# Binder variants against a Trm112p-like protein

The target is a Trm112p-like protein from Planctomycetota.

Target sequence: MIDPNLVSLLRCPLSGGTLQVAQASMVEKINAAISRGELRDRQDQRITEAIDLGLVTTTGDLIYPIRDGIVCMVVDEAIVLPAKMR

Starting minibinder sequence: SPEEDAAALQKFLDEVRAKGLGLDKSGDLDGAHEVYMKGYEKFKKLLVASAADEAIAQDLWIQLTKLYVSAKKKVKAANQ

Computed backbone of the complex, before any changes:
């Protein structure tokens, strides 16, 4: 579980918009796509590691991964979500 | 005050960075990783409690996150 007080303070470093904790069903879809090699970060590098949680943008186009308690708020490493996952 | 809280966050980051870089330079990659991991966990608590400007505080947290992720990658690479 991520501290909601922490999430409320965070903003997308690209757009400045608020972020939402991805629902468990979305995390499951993302991890399945990662296992199939289907997702890339903003530097077009393939995502190879599953995520535990994520912070999704309001438009649903990006998710900032959380792995092992690390909230990776780095624009270049954000996972690009295809339209079918939004 | 927001300015005092921002300075305290910056000082904490500077101390963690100096420790971690020192351990990295000496070849203690596991030690550097542990310093950044513990610093990251402490910084999260400081961030929630801080009155610092949110953009400034988030920038400092992103800097620490990069150090932590880099140190973790170095340990993983050294174990291959």
């Amino acid at each position: 579980m991520i501290d909601p007080n922490l999430v409320s303070l965070l903003r997308c470093p690209l757009s400045g918009g608020t972020l939402q904790v991805a629902q468990a069903s979305m995390v499951e879809k993302i991890n399945a796509a990662i296992s199939r090699g289907e997702l890339r970060d903003r530097q077009d590098q393939r995502i190879t590691e599953a995520i535990d949680l994520g912070l999704v943008t309001t438009t649903g186009d990006l998710i900032y991964p959380i792995r092992d308690g690390i909230v990776c708020m780095v624009v270049d490493e954000a996972i690009v979500l295809p339209a079918k996952m939004r | 005050s927001p300015e005092e809280d921002a300075a305290a966050l910056q000082k904490f980051l500077d101390e963690v960075r100096a420790k971690g870089l020192g351990l990295d330079k000496s070849g203690d990659l596991d030690g550097a990783h542990e310093v950044y991991m513990k610093g990251y966990e402490k910084f999260k608590k400081l961030l929630v409690a801080s009155a610092a400007d949110e953009a400034i505080a988030q920038d400092l947290w992103i800097q620490l996150t990069k150090l932590y992720v880099s140190a973790k990658k170095k340990v993983k690479a050294a174990n291959q």

All structures and binding effects described here are computational predictions, not experimental measurements.

## Leu47→Lys and Lys72→Met

Predicted binding to the target drops sharply with Leu47→Lys and Lys72→Met. In the starting design, which is the first parent, Leu47 on binder helix 2 rests against target Leu6, and Lys72 on helix 3 forms a salt bridge with target Asp68. The mutant cannot be placed reliably on the target. Putting a charge beside a leucine and removing a charge pair could both be costly, but their effects are not separated. Neither replacement is kept.

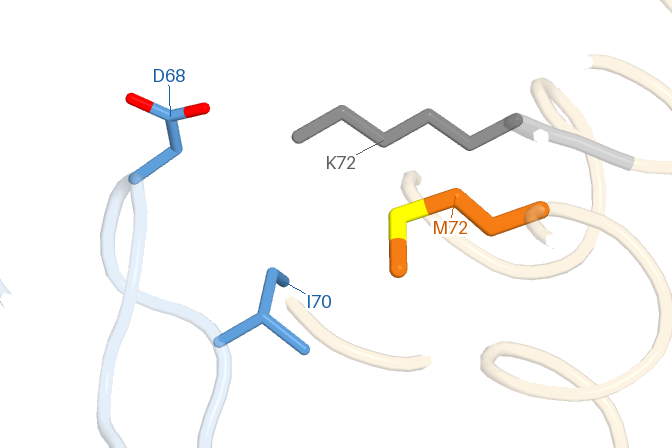
Lys72→Met, with the old side chain in gray, the new one in orange, and target Asp68 and Ile70 in blue. Throughout, dashed lines are the polar contacts of just the one model drawn; the description keeps to bonds found in a majority of the models.

## Lys44→Met and Val69→His

With Lys44→Met and Val69→His, modelled binding suffers. The parent's Lys44, on helix 2, lies against target Leu6, while its Val69, on helix 3, only grazes target Ile70 and Glu77. No dependable bound arrangement emerges for the mutant, so there are no new contacts to show which replacement is responsible. The parent is retained.

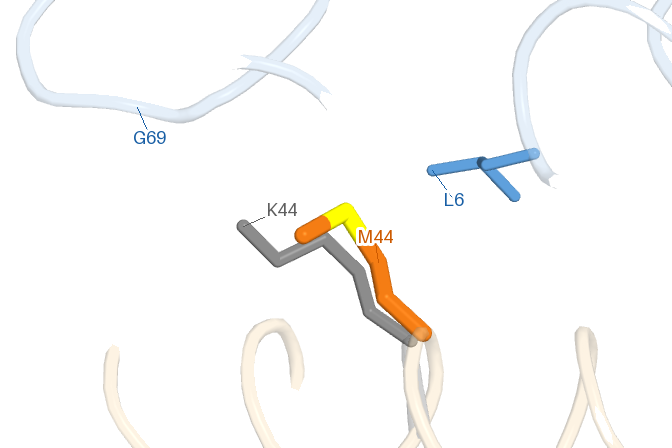
Lys44→Met, shown with target Leu6 and Gly69.

## Lys44→Gln

Should Lys44→Gln be made, recognition of the target is expected to continue essentially unaltered. Glutamine leans on target Leu6 as lysine does. This suggests that the contact relies on the methylene groups the two side chains share, and that this parent has little need for a positive charge here. Lys44 stays in the binder.

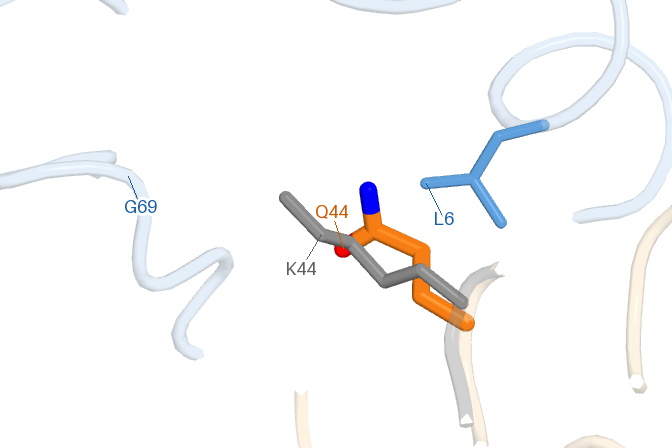
Lys44→Gln, shown with target Leu6 and Gly69.

## Tyr68→Gln

Computed affinity for Tyr68→Gln marks a decline from the parent. Both side chains reach from binder helix 3 to target Ile70, so the contact survives, but its character changes. A broad aromatic ring probably covers the branched, nonpolar isoleucine better than a flexible chain ending in a polar amide. The binder keeps Tyr68.

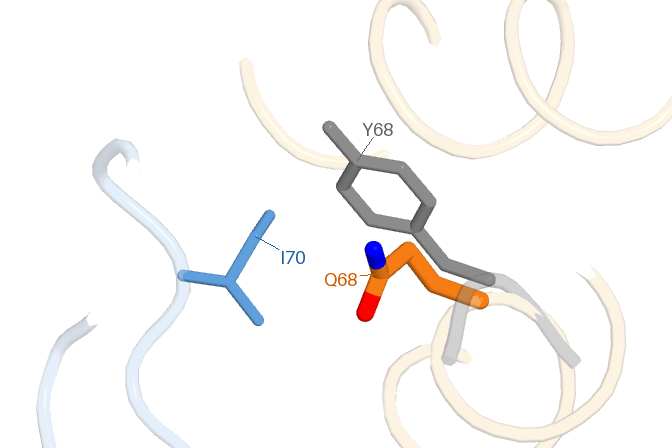
Tyr68→Gln beside target Ile70.

## Gln58→Tyr and Trp61→Met

The mutant carrying Gln58→Tyr and Trp61→Met shows poorer predicted binding. On helix 3 of the parent, Gln58 contacts target Leu10 and hydrogen-bonds to the backbone of target Arg11, while Trp61 meets target Leu6. The mutant's position on the target is uncertain. Loss of the amide, loss of the large indole ring, or both may contribute, and the pair is not carried forward.

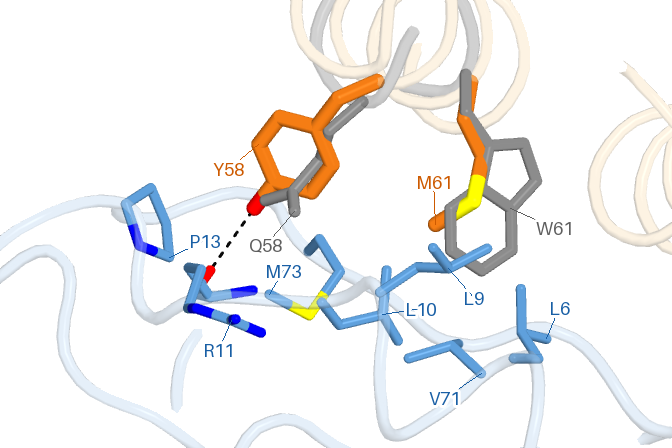
Gln58→Tyr and Trp61→Met, with target residues including Leu6, Leu10, Arg11 and Met73.

## Glu41→Met and Gln58→Phe

If Glu41→Met and Gln58→Phe are made, the binder is predicted to bind about as well as the parent. On helix 2, Glu41 scarcely reaches target Gly69, whereas Met41 settles against both Gly69 and Ile70. The binder's Phe58 lies against target Leu10 and Arg11 but cannot make glutamine's hydrogen bond to the backbone. Elsewhere, binder Leu47 gains contact with target Leu9, and binder Val69 with target Glu77. The added packing may offset the lost hydrogen bond, although neither replacement is tested alone. The parent is unchanged.

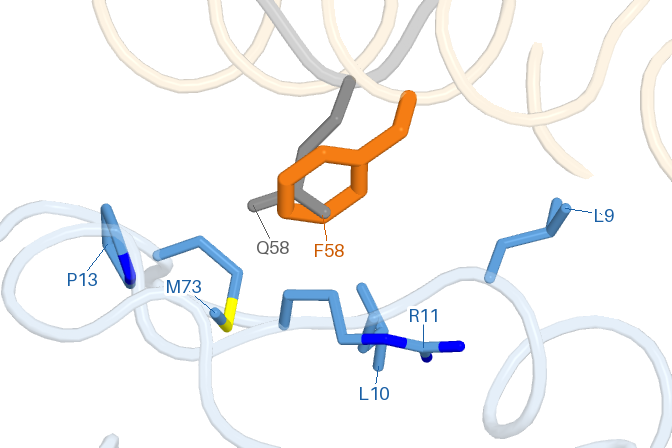
Gln58→Phe, with target Leu9, Leu10, Arg11, Pro13 and Met73.

## Leu47→Met

Given Leu47→Met, predicted binding to the target rises. Leucine at this helix 2 position sits against target Leu6, while methionine makes only glancing contact with target Leu6, Leu9 and Leu10. These lighter contacts do not readily explain the gain. One possibility is that an unbranched, flexible side chain adapts more easily to the cluster of leucines while keeping the site nonpolar. This mutant becomes the parent.

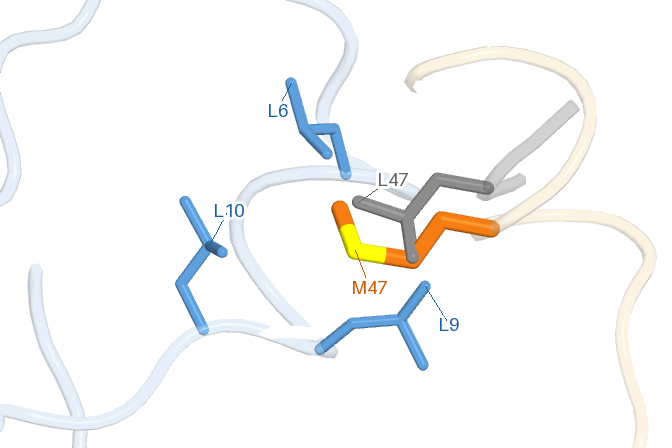
Leu47→Met, with target Leu6, Leu9 and Leu10.

## Glu54→Asp and Lys76→Arg

In the case of Glu54→Asp and Lys76→Arg, modelled binding improves. Both replacements lie on binder helix 3 and preserve charge. Glu54 presses against target Leu9, which the shorter Asp54 only brushes, and Arg76 maintains the salt bridge that Lys76 makes with target Glu49. Drawing a carboxylate back from a nonpolar residue may help, as may the broader hydrogen-bonding group of arginine, but the gain cannot be assigned to either. Both pass into the new parent.

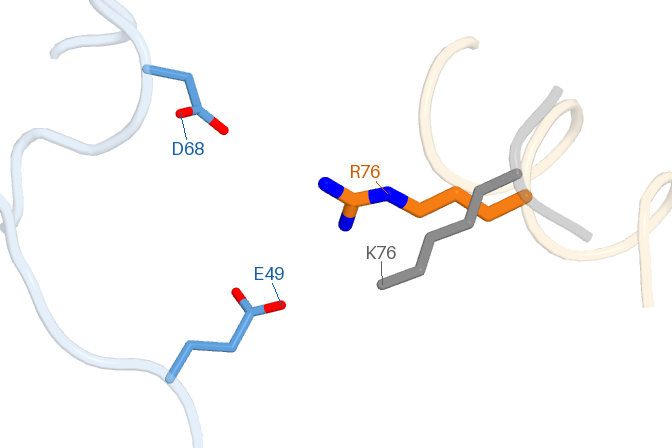
Lys76→Arg, with target Glu49 and Asp68.

## Tyr40→Ala and Thr65→Leu

Should Tyr40→Ala and Thr65→Leu be made, recognition of the target is expected to improve greatly. On binder helix 2, Tyr40 contacts target Ile70 and hydrogen-bonds to the backbone of target Val71, whereas Ala40 holds no lasting contact. On helix 3, Thr65 only skims target Ile70, Val71 and Cys72, whereas Leu65 packs against target Met73.

The surrounding interface also adjusts. Binder Met37 now meets target Ile70, binder Lys44 hydrogen-bonds to the backbone of target Gly69, and binder Met47 engages target Leu9. The salt bridge from binder Lys72 to target Asp68 is lost. Leucine plausibly suits this largely nonpolar target loop better than threonine does, and removing the bulky tyrosine may let its neighbours approach. The gain belongs to the pair, and both replacements are carried forward.

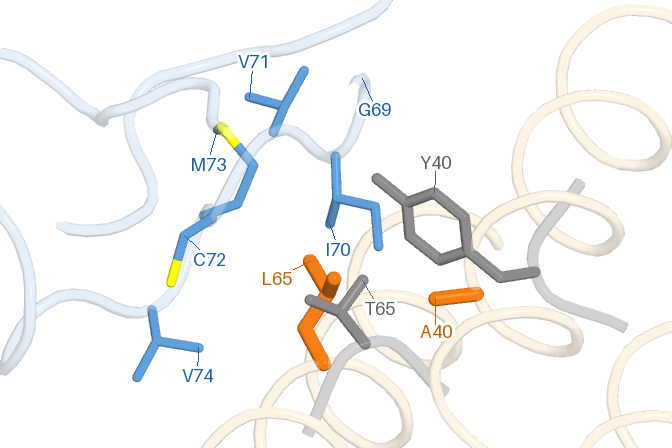
Thr65→Leu and Tyr40→Ala, with the target segment from Gly69 to Val74.

## Ala71→Val

Computed affinity for Ala71→Val shows no clear departure from the parent. Neither alanine nor valine at this helix 3 position makes a persistent contact with the target, so the added nonpolar bulk presumably has nothing to engage across the interface. The binder retains Ala71.

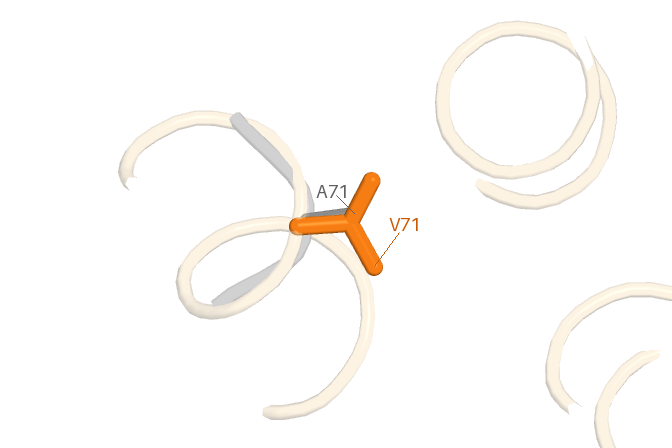
Ala71→Val, with no target residue close enough to be drawn.

## Gln58→Tyr

The Gln58→Tyr mutant shows far poorer predicted binding. The parent's glutamine touches target Leu10 and hydrogen-bonds to the backbone of target Arg11, and with tyrosine no reliable complex is obtained. Here the loss can be traced to a single replacement. A ring in place of the amide is not a sufficient explanation, however, because phenylalanine is tolerated alongside Glu41→Met in the starting design. The tyrosine hydroxyl may fit badly, Met41 may compensate in that mutant, or the present parent may leave less room for a ring. Gln58 is kept.

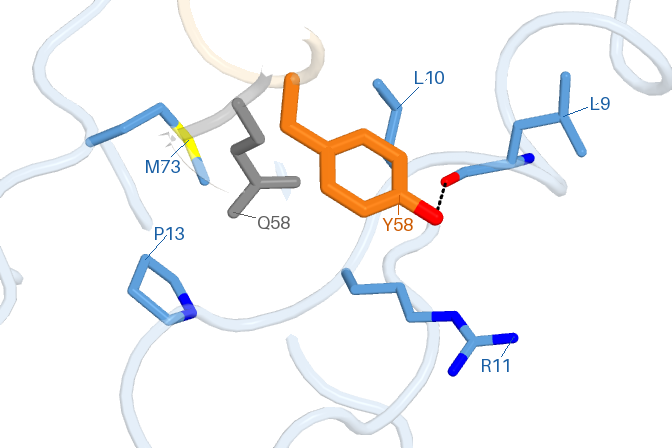
Gln58→Tyr, with target Leu9, Leu10, Arg11, Pro13 and Met73.

## Tyr68→Phe and Lys72→Gly

If Tyr68→Phe and Lys72→Gly are made, the binder is predicted to bind the target less well. In the parent, Tyr68 covers target Ile70, and Lys72 now pairs with target Glu49. The mutant docks differently, with Phe68 against target Ala24, Val27 and Leu53, and Gly72 without a stable partner. Glycine removes a charge pair and may loosen helix 3, while phenylalanine lacks the tyrosine hydroxyl. Which change drives the shift is unresolved, and neither is adopted.

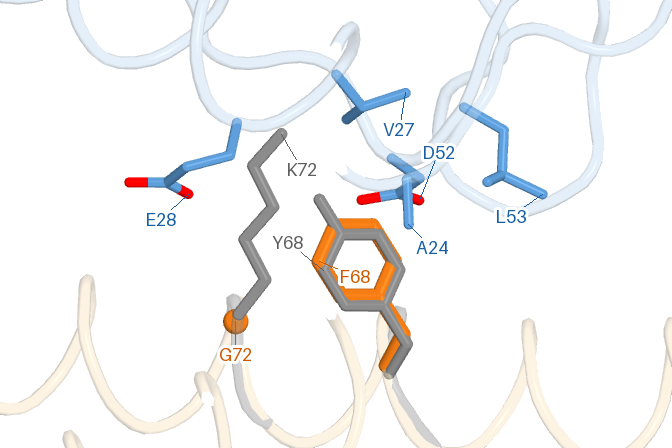
Tyr68→Phe and Lys72→Gly, with the old binder laid onto the new pose near target Ala24, Val27, Glu28, Asp52 and Leu53.

## Glu41→Gln and Trp61→Phe

Predicted binding rises when the binder carries Glu41→Gln and Trp61→Phe. The parent's Glu41 makes only marginal contact with target Gly69 and Ile70, whereas Gln41 rests on Ile70 and hydrogen-bonds to the backbone of target Asp68. The amide can donate a hydrogen bond, which a carboxylate cannot, and it avoids placing a negative charge near an acidic residue.

On binder helix 3, Trp61 spans target Leu6, Leu10, Val71 and Met73, of which the smaller Phe61 keeps Val71 and Met73. Meanwhile, binder Ala40 reaches target Ile70, binder Val48 reaches target Asn5, and binder Met47 shifts from target Leu9 to Leu6. The smaller ring may let helix 2 settle closer, though the two contributions are not isolated. This mutant becomes the parent.

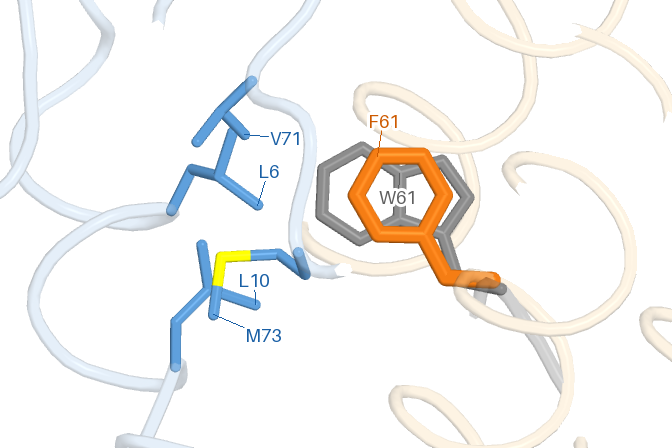
Trp61→Phe, with target Leu6, Leu10, Val71 and Met73.

## Gln41→Asp and Leu65→Ser

With Gln41→Asp and Leu65→Ser, modelled binding suffers severely. Binder Asp41 loses both the hydrogen bond to the backbone of target Asp68 and the contact with target Ile70. Where binder Leu65 lies against target Cys72 and Met73, Ser65 only grazes target Val71, Met73 and Val74. Both helices thus lose contact with the same target loop, probably because a short acid and a small polar side chain match it poorly. The parent is retained.

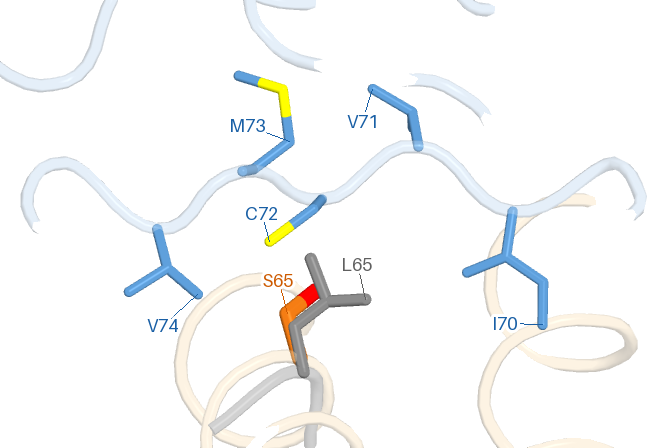
Leu65→Ser, with the target segment from Ile70 to Val74.

## Met47→Trp and Phe61→Ile

Should Met47→Trp and Phe61→Ile be made, recognition of the target is expected to deteriorate. Binder Trp47 spreads over target Leu6, Leu9 and Leu10, where Met47 engages only Leu6. However, binder Ile61 gives up phenylalanine's contacts with target Val71 and Met73, and binder Gln58 no longer packs against target Leu10. The wider coverage by tryptophan apparently fails to make up for these losses, and its bulk may itself disturb the fit. Neither replacement is kept.

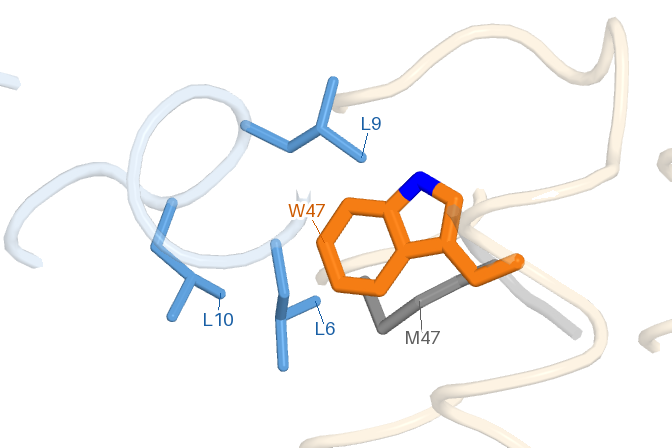
Met47→Trp, with target Leu6, Leu9 and Leu10.

## Asp54→Ser and Leu65→Pro

Computed affinity for Asp54→Ser with Leu65→Pro marks a steep decline from the parent. The parent's Asp54 lightly touches target Leu9, and its Leu65 sits against target Cys72 and Met73. The mutant has no well-defined binding mode. Proline is the likelier cause on chemical grounds, since it removes the leucine side chain and interrupts backbone hydrogen bonding in the middle of helix 3, but a contribution from Ser54 cannot be excluded. The parent stands.

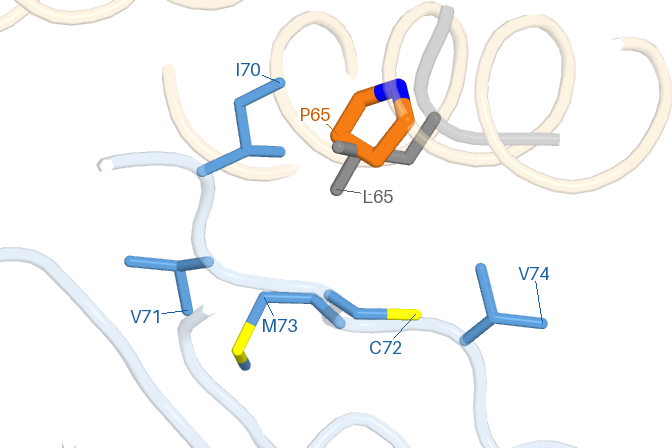
Leu65→Pro, with the target segment from Ile70 to Val74.

## The resulting binder and the target's preferences

The best design overall is the mutant that introduces Glu41→Gln and Trp61→Phe, which also inherits Tyr40→Ala, Leu47→Met, Glu54→Asp, Thr65→Leu and Lys76→Arg. It is predicted to bind far better than the starting design, and its interface is modelled with confidence.

Final sequence: SPEEDAAALQKFLDEVRAKGLGLDKSGDLDGAHEVYMKGAQKFKKLMVASAADDAIAQDLFIQLLKLYVSAKKKVRAANQ

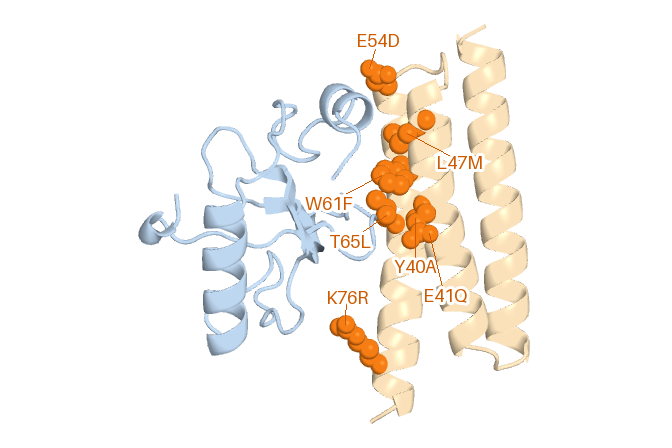
The whole final complex, with the target in pale blue, the binder in pale orange, and side chains that differ from the start as orange spheres.

The predictions favor nonpolar coverage of the target loop from Ile70 to Met73. Binder Phe61, Ile62 and Leu65 gather around target Met73, while binder Met37, Ala40 and Tyr68 surround target Ile70. Leucine at binder position 65 does well in combination with a small residue at 40, and tyrosine is preferred to glutamine at 68. Against the target helix bearing Leu6, flexible Met47 is the favored binder residue, flanked by Lys44 and Val48.

Around this core, the favored binder hydrogen-bonds to the target backbone, with neutral Gln41 and Gln58 reaching target Asp68 and Arg11, respectively, and Lys44 reaching target Gly69. Positive residues on helix 3 complete the interface: binder Lys72 and Arg76 pair with target Glu49, and binder Lys73 with target Glu77.

The clearest replacement to avoid is tyrosine at binder position 58. On the less direct evidence of paired replacements, the predictions also disfavor serine or proline at 65, aspartate at 41, lysine or tryptophan at 47, methionine or isoleucine at 61, and removal of the positive charge at 72.